Client: The target is an ABM domain-containing protein: MILIITRMKVVSEKRRELSQAIASLSSSIKTEKGCRRCDFCQSIDDENRLFLLEEWDTQENLMAHMKSEHFRVIRGAMNLLTEPYERVFHTVFHPKGMEGI

The starting nanobody, numbered sequentially along its chain, is: EVQLVESGGGVVQPGGSLRLSCAASGFTFFLSQLYWYRQAAGIERELIASIQFDGFGNYVKSVKGRFTISRDNSENTMYLQMNSLRAEDTGLYYCAKDKENRNYGGLRAVEDIDYWGQGTLVTVSS

Backbone model:
């Protein structure tokens, strides 16, 4: 399983526009094959700090998502950010055989 | 263990082209942001380009429009196509990776690069 945490910082003036775009896209992304979770979140102590939390079941399904129009549109929406977004990937290794992907 | 092996360096005339390769192993390549750095004699290594997991590249001003970073996830290889080479491009070119599978949406100085290749030498001379 692949876990993805995307951290974003937006100016107040663009927060609504960015949030509406991502919320709409996250709803569509949730229906994609292999998407186990796609949650769009806002920090309680900083309304301009936003997060996208994703869970993908396999590498193949994540790679298919990365070629999708949903992915392209969400990357375009990131142009509203005040600083570069950060995206961190975590892979879960199965205990049996300790095999990598 | 993480391994990064550069190749493709050489001697070329000003205005010429070279293509560098970075063969990678020991980590999940398709999730990783990768970097090209270069080092001229007597100078600290400088970041010149980065490529996100999805193939989006970022460049410093001095190379933008002349250099193209790319990746082939099926071959676990990153490339740097260098066109319109200048004398100031002479140096040792390194591929690099930080410790984490972290990707930034733009060019960002990374103080904690953890893995370096051995470097490949590029010489631009008449």
């Amino acid at each position: 399983m692949i876990l993805i945490i995307t951290r974003m910082k937006v100016v107040s003036e663009k927060r609504r526009e960015l949030s509406q775009a991502i919320a709409s896209l996250s709803s569509s992304i949730k229906t994609e094959k292999g998407c186990r979770r796609c949650d769009f979140c806002q920090s309680i102590d900083d309304e301009n700090r936003l997060f996208l939390l994703e869970e993908w079941d396999t590498q193949e399904n994540l790679m298919a998502h990365m070629k999708s129009e949903h992915f392209r549109v969400i990357r375009g929406a990131m142009n509203l950010l005040t600083e570069p977004y950060e995206r961190v990937f975590h892979t879960v290794f199965h205990p049996k055989g300790m095999e990598g992907i | 263990e993480v391994q990064l092996v550069e190749s493709g360096g050489g001697v070329v005339q000003p205005g010429g082209s070279l293509r560098l390769s970075c063969a990678a192993s020991g980590f999940t390549f398709f999730l990783s942001q990768l970097y090209w750095y270069r080092q001229a004699a007597g100078i600290e290594r400088e970041l010149i380009a980065s490529i996100q997991f999805d193939g989006f590249g970022n460049y410093v001003k001095s190379v933008k429009g002349r250099f193209t970073i790319s990746r082939d996830n099926s071959e676990n290889t990153m490339y740097l196509q260098m066109n319109s080479l200048r004398a100031e491009d002479t140096g040792l070119y390194y591929c690099a990776k930080d410790k984490e599978n972290r990707n930034y949406g733009g060019l960002r100085a990374v103080e904690d690069i953890d893995y370096w290749g051995q470097g490949t030498l590029v010489t631009v001379s008449s």

Consultant: Every structure and binding effect discussed here is a computational prediction, not a measurement.

Client: Rate Q52E+G105S in the binder: helps, hurts, or neutral?

Consultant: It helps greatly in the prediction, and becomes the template, the best design so far, on which new mutations are made. In CDR2, Glu52 keeps glutamine's hydrogen bond to target Tyr85, packs against that residue and adds a salt bridge to target Arg75. In CDR3, Ser105 keeps glycine's backbone pairing with Tyr85, adding packing and another hydrogen bond to its backbone. Either mutation could supply the gain.

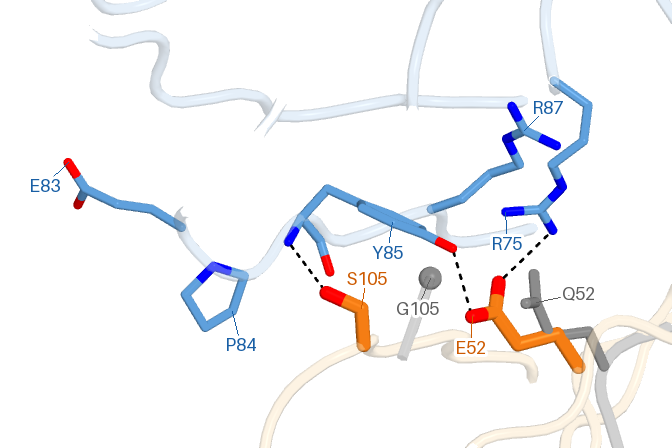
Q52E+G105S near target Arg75 and Tyr85, with old side chains gray, new ones orange and target residues blue. In every panel, a dashed line is a polar contact in that particular model; some don't hold up in repeat predictions, and the text doesn't count them.

Client: Does binding survive Y104L+S105H intact?

Consultant: No, it is predicted to weaken sharply. Leu104 touches target Glu86, whereas tyrosine lies against target Pro84. His105 keeps the backbone pairing with target Tyr85 but lacks serine's extra hydrogen bond, and binder Glu52 loses its hold on Tyr85 too. The larger ring may disturb this corner.

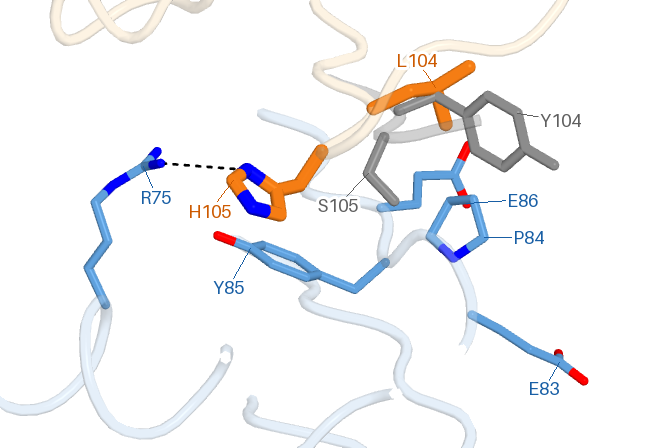
Y104L+S105H near target Pro84, Tyr85 and Glu86.

Client: What consequence does D54Q+R102Q have for binding?

Consultant: Predicted binding becomes much weaker. In the template, Asp54 forms a salt bridge with target Arg75, and Arg102 forms one with target Glu86. Glutamines remove both charges, a plausible cause, but the variant cannot be placed reliably on the target, so its contacts are unknown.

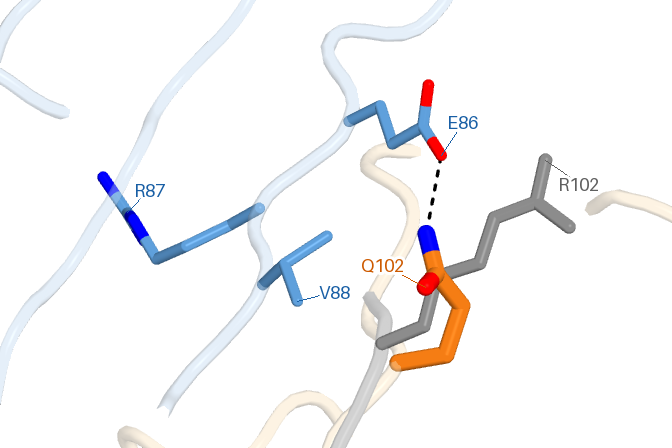
R102Q near target Glu86, Arg87 and Val88.

Client: Does N58R help, hurt, or make no difference?

Consultant: It helps predicted binding and joins the template. Asn58 in CDR2 has no stable contact, while the longer arginine reaches target Tyr85 with a hydrogen bond. That apparently outweighs bringing a positive charge close to target Arg75.

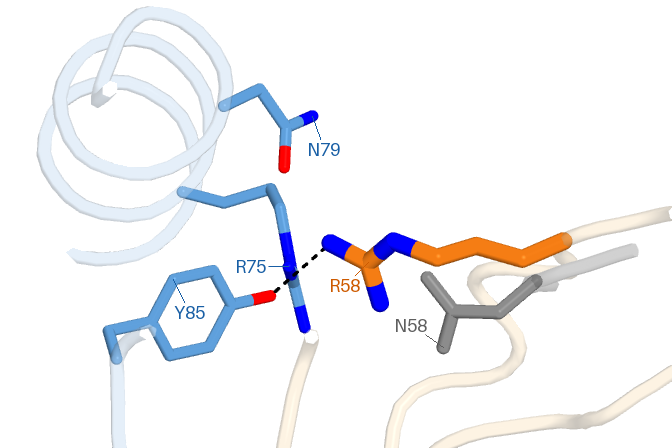
N58R near target Arg75, Asn79 and Tyr85.

Client: Does binding hold up under N103I+S105G?

Consultant: No, computed binding falls steeply. Ile103 retains the backbone hydrogen bond to target Arg87 and adds packing there and on target Phe89. Gly105, however, gives up serine's packing and extra hydrogen bond at target Tyr85. That loss may dominate, though this trial does not separate the mutations.

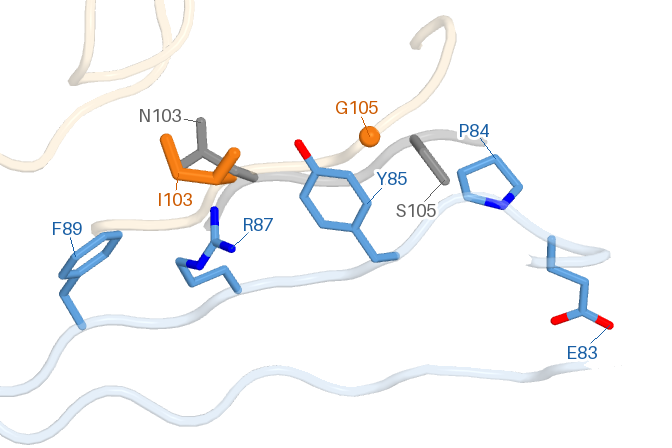
N103I+S105G near target Tyr85, Arg87 and Phe89.

Client: What does F30H+L31Y+D54T do to binding?

Consultant: It becomes far weaker in the model. In CDR1, His30 and Tyr31 both hydrogen-bond to target Gln59, but Phe30's contacts with target Met63 and Met66 disappear. Thr54 stays against target Phe71 without the salt bridge to target Arg75. The new polar bonds seem a poor trade for hydrophobic packing and a charge pair.

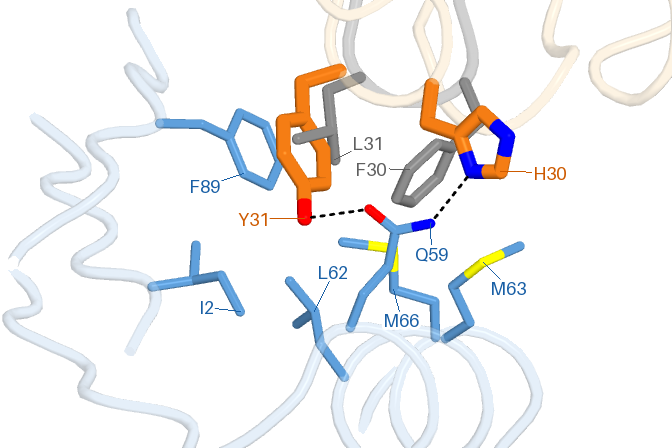
F30H+L31Y near target Gln59, Met63, Met66 and Phe89.

Client: How would you rate N103K+S105K?

Consultant: It hurts predicted binding badly. The template's Asn103 and Ser105 pair with the backbone of target Arg87 and Tyr85. Two long, positive side chains may fit poorly near Arg87, but there is no trustworthy bound structure to support that explanation.

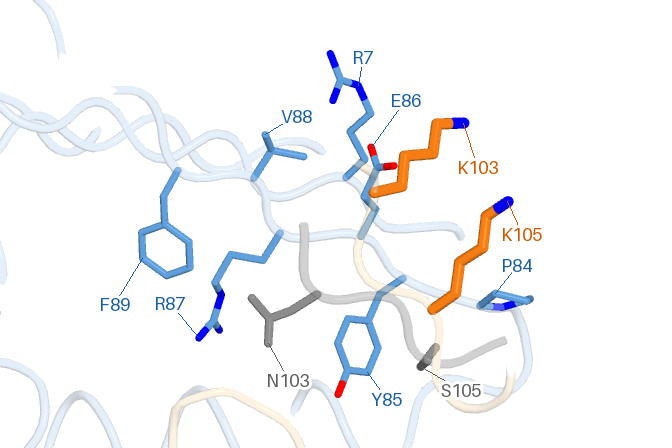
N103K+S105K laid onto the template's pose, near target Tyr85, Glu86 and Arg87.

Client: Does binding survive N101S intact?

Consultant: Yes, it is predicted to stay about the same, and the template keeps Asn101. Both residues pack against target Phe89 and make a backbone hydrogen bond to it, which suggests the main chain does much of the work here.

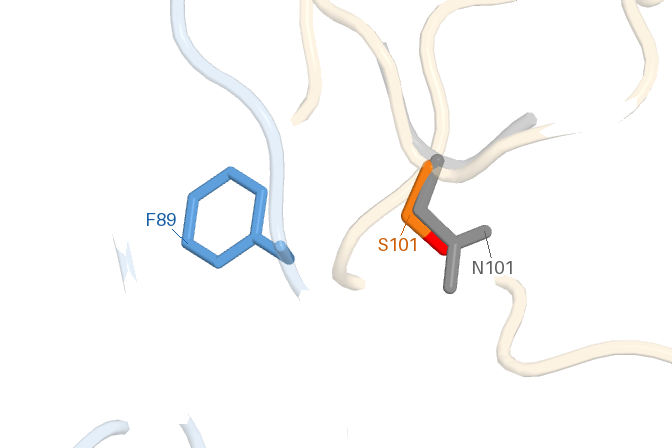
N101S beside target Phe89.

Client: What follows from F53V+N101Y+Y104W?

Consultant: Modelled binding becomes weaker. Binder Phe53 spans target Met66, Phe71, Arg87 and Phe89, while valine reaches only Met66 and Phe89. Tyr101 keeps asparagine's contacts, and Trp104 extends from target Pro84 onto Tyr85 and Glu86. Losing the ring at 53 is a likely cost, although it is not isolated.

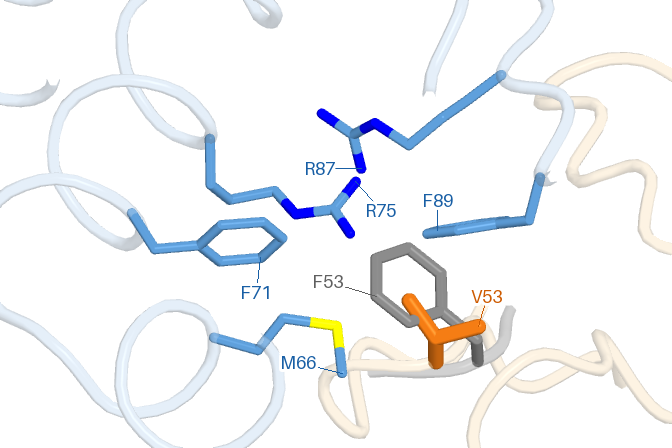
F53V near target Met66, Phe71, Arg87 and Phe89.

Client: Rate L31F+D54S: helps, hurts, or neutral?

Consultant: It hurts, according to the prediction. Phe31 keeps leucine's contact with target Phe89 and adds target Ile2. Ser54 still touches target Phe71 but cannot form the salt bridge to target Arg75, which may matter more than the added packing.

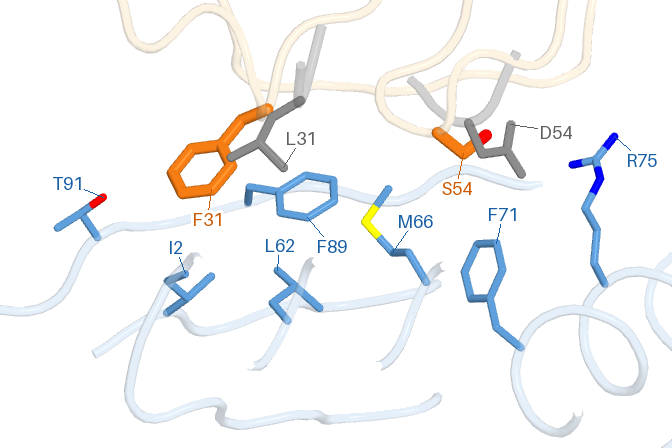
L31F+D54S near target Ile2, Phe71, Arg75 and Phe89.

Client: Does binding come through E100K+N103H intact?

Consultant: No, it is expected to weaken. Binder Glu100 only grazes target Val88, and lysine finds no lasting partner. His103 keeps the backbone bond to target Arg87 and gains packing on target Phe89, while binder Glu52 gains a salt bridge to Arg87. These contacts do not explain the decline.

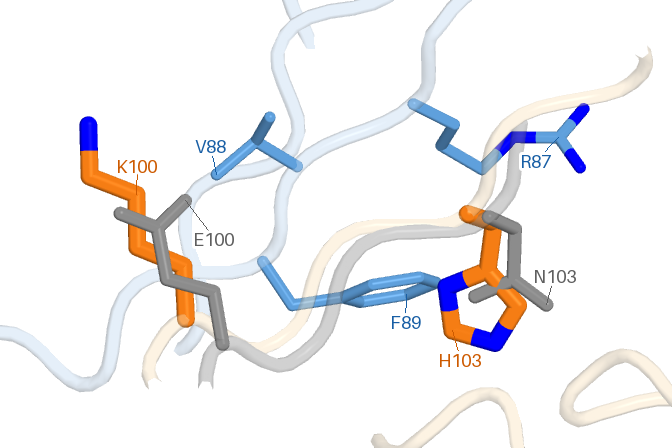
E100K+N103H near target Arg87, Val88 and Phe89.

Client: What consequence does Y104F have?

Consultant: Essentially none for predicted binding, so the template keeps Tyr104. Either ring rests on target Pro84, suggesting that the hydroxyl contributes little.

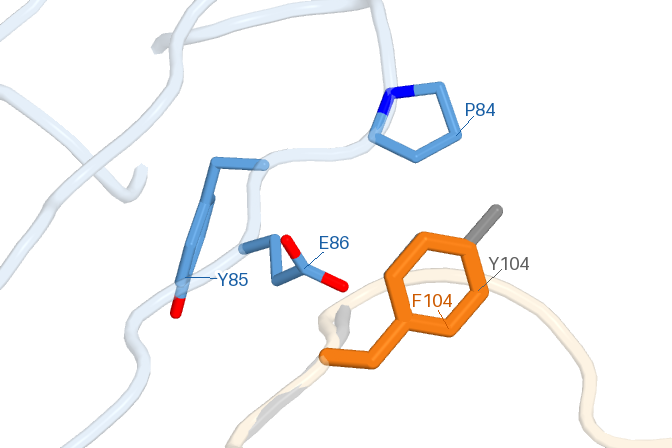
Y104F near target Pro84, Tyr85 and Glu86.

Client: Is F56Y+S105F helpful, harmful, or neutral?

Consultant: Very harmful in the model. Tyr56 lies against target Arg75 and Asn79 just as phenylalanine does. Phe105 loses serine's extra hydrogen bond to target Tyr85, and binder Glu52 stops packing on that tyrosine, so suspicion falls on position 105.

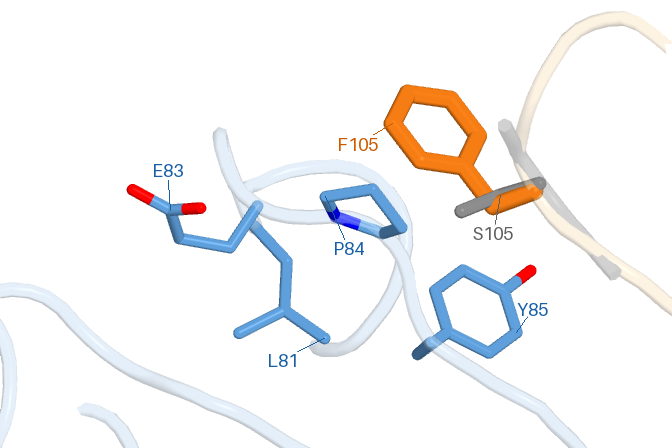
S105F near target Glu83, Pro84 and Tyr85.

Client: Does binding survive F30W+E111S+I113L intact?

Consultant: Yes, and it is predicted to improve, so all three mutations enter the template. Trp30 keeps phenylalanine's contacts with Gln59, Met63 and Met66 on the target's helical surface, and its larger ring also reaches target Leu62 and Ile2. Binder positions 111 and 113 have no persistent target contact before or after. Broader hydrophobic packing is the likeliest reason, but an indirect effect through CDR3 remains possible.

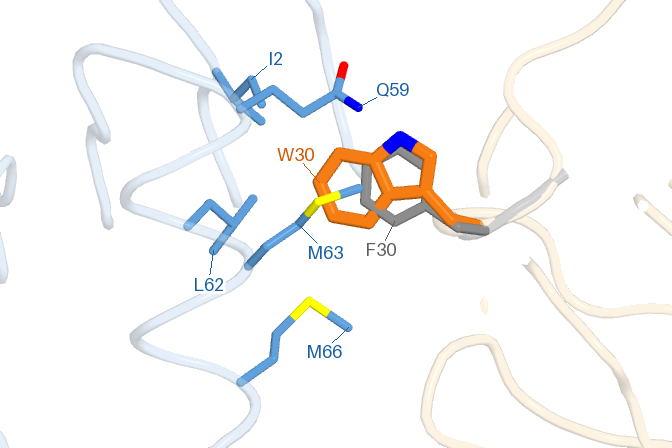
F30W near target Ile2, Gln59, Leu62, Met63 and Met66.

Client: What effect does L34M have on binding?

Consultant: Computed binding is practically unchanged, and the template keeps Leu34. Neither side chain at this CDR1 position steadily engages the target, and both are hydrophobic and similar in size.

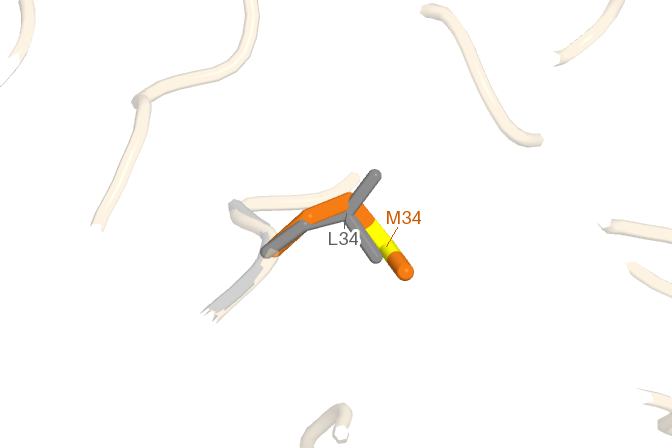
L34M, with no target residue close enough to be drawn.

Client: How do you rate F56Y alone?

Consultant: Neutral in the prediction, so Phe56 stays. Both rings cover target Arg75 and Asn79, and the hydroxyl adds no bond. Although the template has since changed, this points to S105F as the harmful half of the earlier pair.

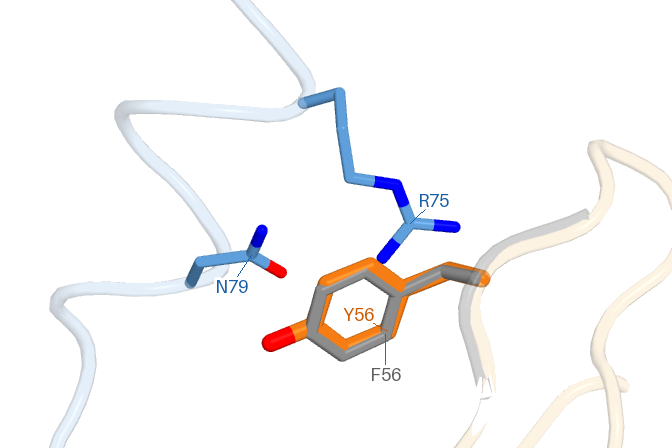
F56Y near target Arg75 and Asn79.

Client: Does binding stay intact with D54V?

Consultant: No, modelled binding weakens. Valine preserves the contact with target Phe71 but loses the salt bridge to target Arg75. Binder Glu52 also loses its bridge to Arg75 and its hydrogen bond to target Tyr85. This single mutation shows the preference for aspartate over valine, and suggests that Asp54 helps organize the neighboring polar contacts.

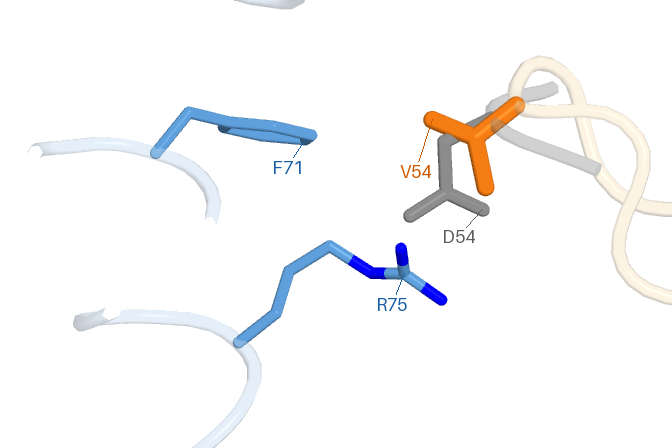
D54V near target Phe71 and Arg75.

Client: What happens to binding with F53M+S105H?

Consultant: It is predicted to become far weaker. Met53, like valine, keeps target Met66 and Phe89 but misses Phe71 and Arg87. His105 again lacks serine's extra hydrogen bond, and binder Glu52 again lets go of target Tyr85. Both mutations may contribute.

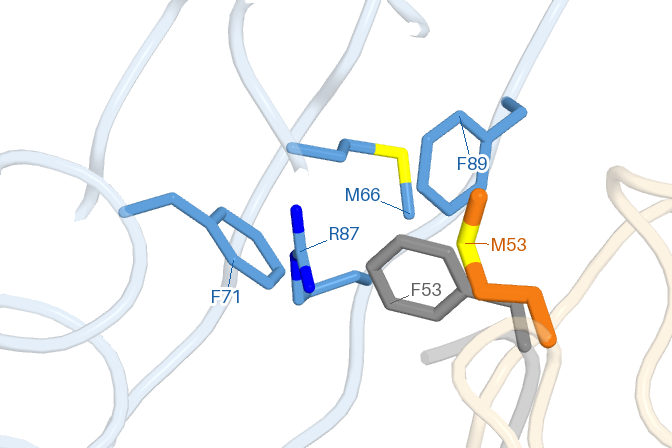
F53M near target Met66, Phe71, Arg87 and Phe89.

Client: Rate E52Q+N101G+S105G: helps, hurts, or neutral?

Consultant: It hurts severely in the prediction. Gln52 makes a hydrogen bond to target Arg75 in place of the salt bridge. Both glycines keep their backbone bonds, but Gly101 loses packing on target Phe89, and Gly105 loses packing and the extra bond at target Tyr85. They may also loosen CDR3.

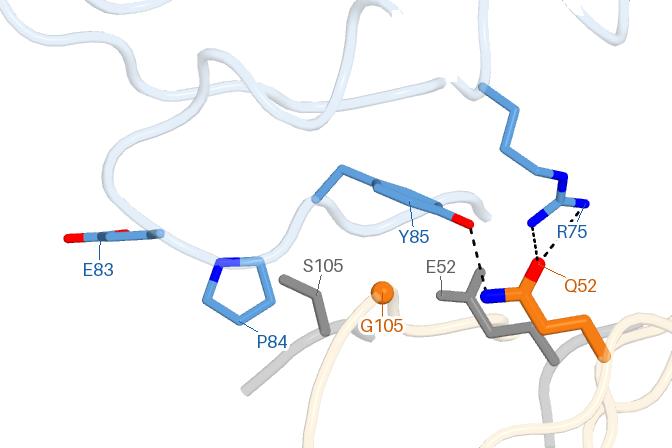
E52Q+S105G near target Arg75, Pro84 and Tyr85.

Client: Which design is best overall?

Consultant: The template carrying F30W+Q52E+N58R+G105S+E111S+I113L, which is predicted to bind far better than the start and has a confidently modelled interface: EVQLVESGGGVVQPGGSLRLSCAASGFTFWLSQLYWYRQAAGIERELIASIEFDGFGRYVKSVKGRFTISRDNSENTMYLQMNSLRAEDTGLYYCAKDKENRNYSGLRAVSDLDYWGQGTLVTVSS

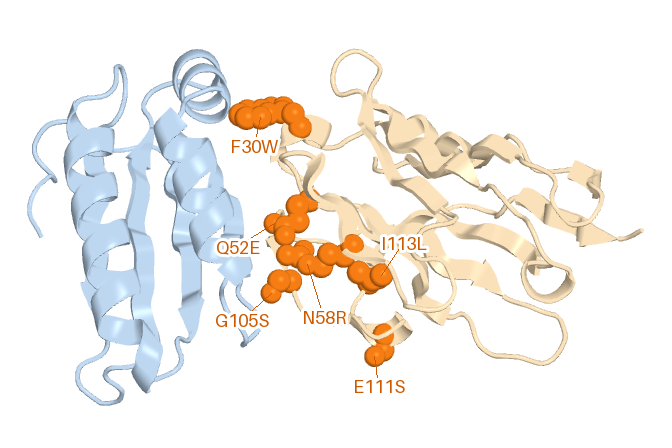
The whole final complex, with the target pale blue, the binder pale orange and side chains that differ from the start as orange spheres.

Client: What does this target want from a binder?

Consultant: The predictions favor a CDR3 that runs along the target's strand and adjoining loop, with binder positions 101, 103 and 105 bonding to the backbone of target Phe89, Arg87 and Tyr85. Serine is preferred at 105, probably because it is small yet offers an extra hydrogen bond. Position 101 accepts asparagine or serine, 104 accepts tyrosine or phenylalanine, and Arg102 complements target Glu86.

In CDR2, they favor acidic Glu52 and Asp54 facing target Arg75, an aromatic ring at 56 against that arginine, and Arg58 reaching target Tyr85. For the hydrophobic surface around target Met66, they favor large aromatics, the binder's Trp30 and Phe53, with Leu31 against target Phe89.

They argue against removing the charge at binder position 54, replacing the ring at 53, or putting glycine or a bulky residue at 105. Every variant replacing Asn103 also fares worse. Much of this evidence comes from combined mutations, so the firmest single preferences are Arg58 over asparagine and Asp54 over valine.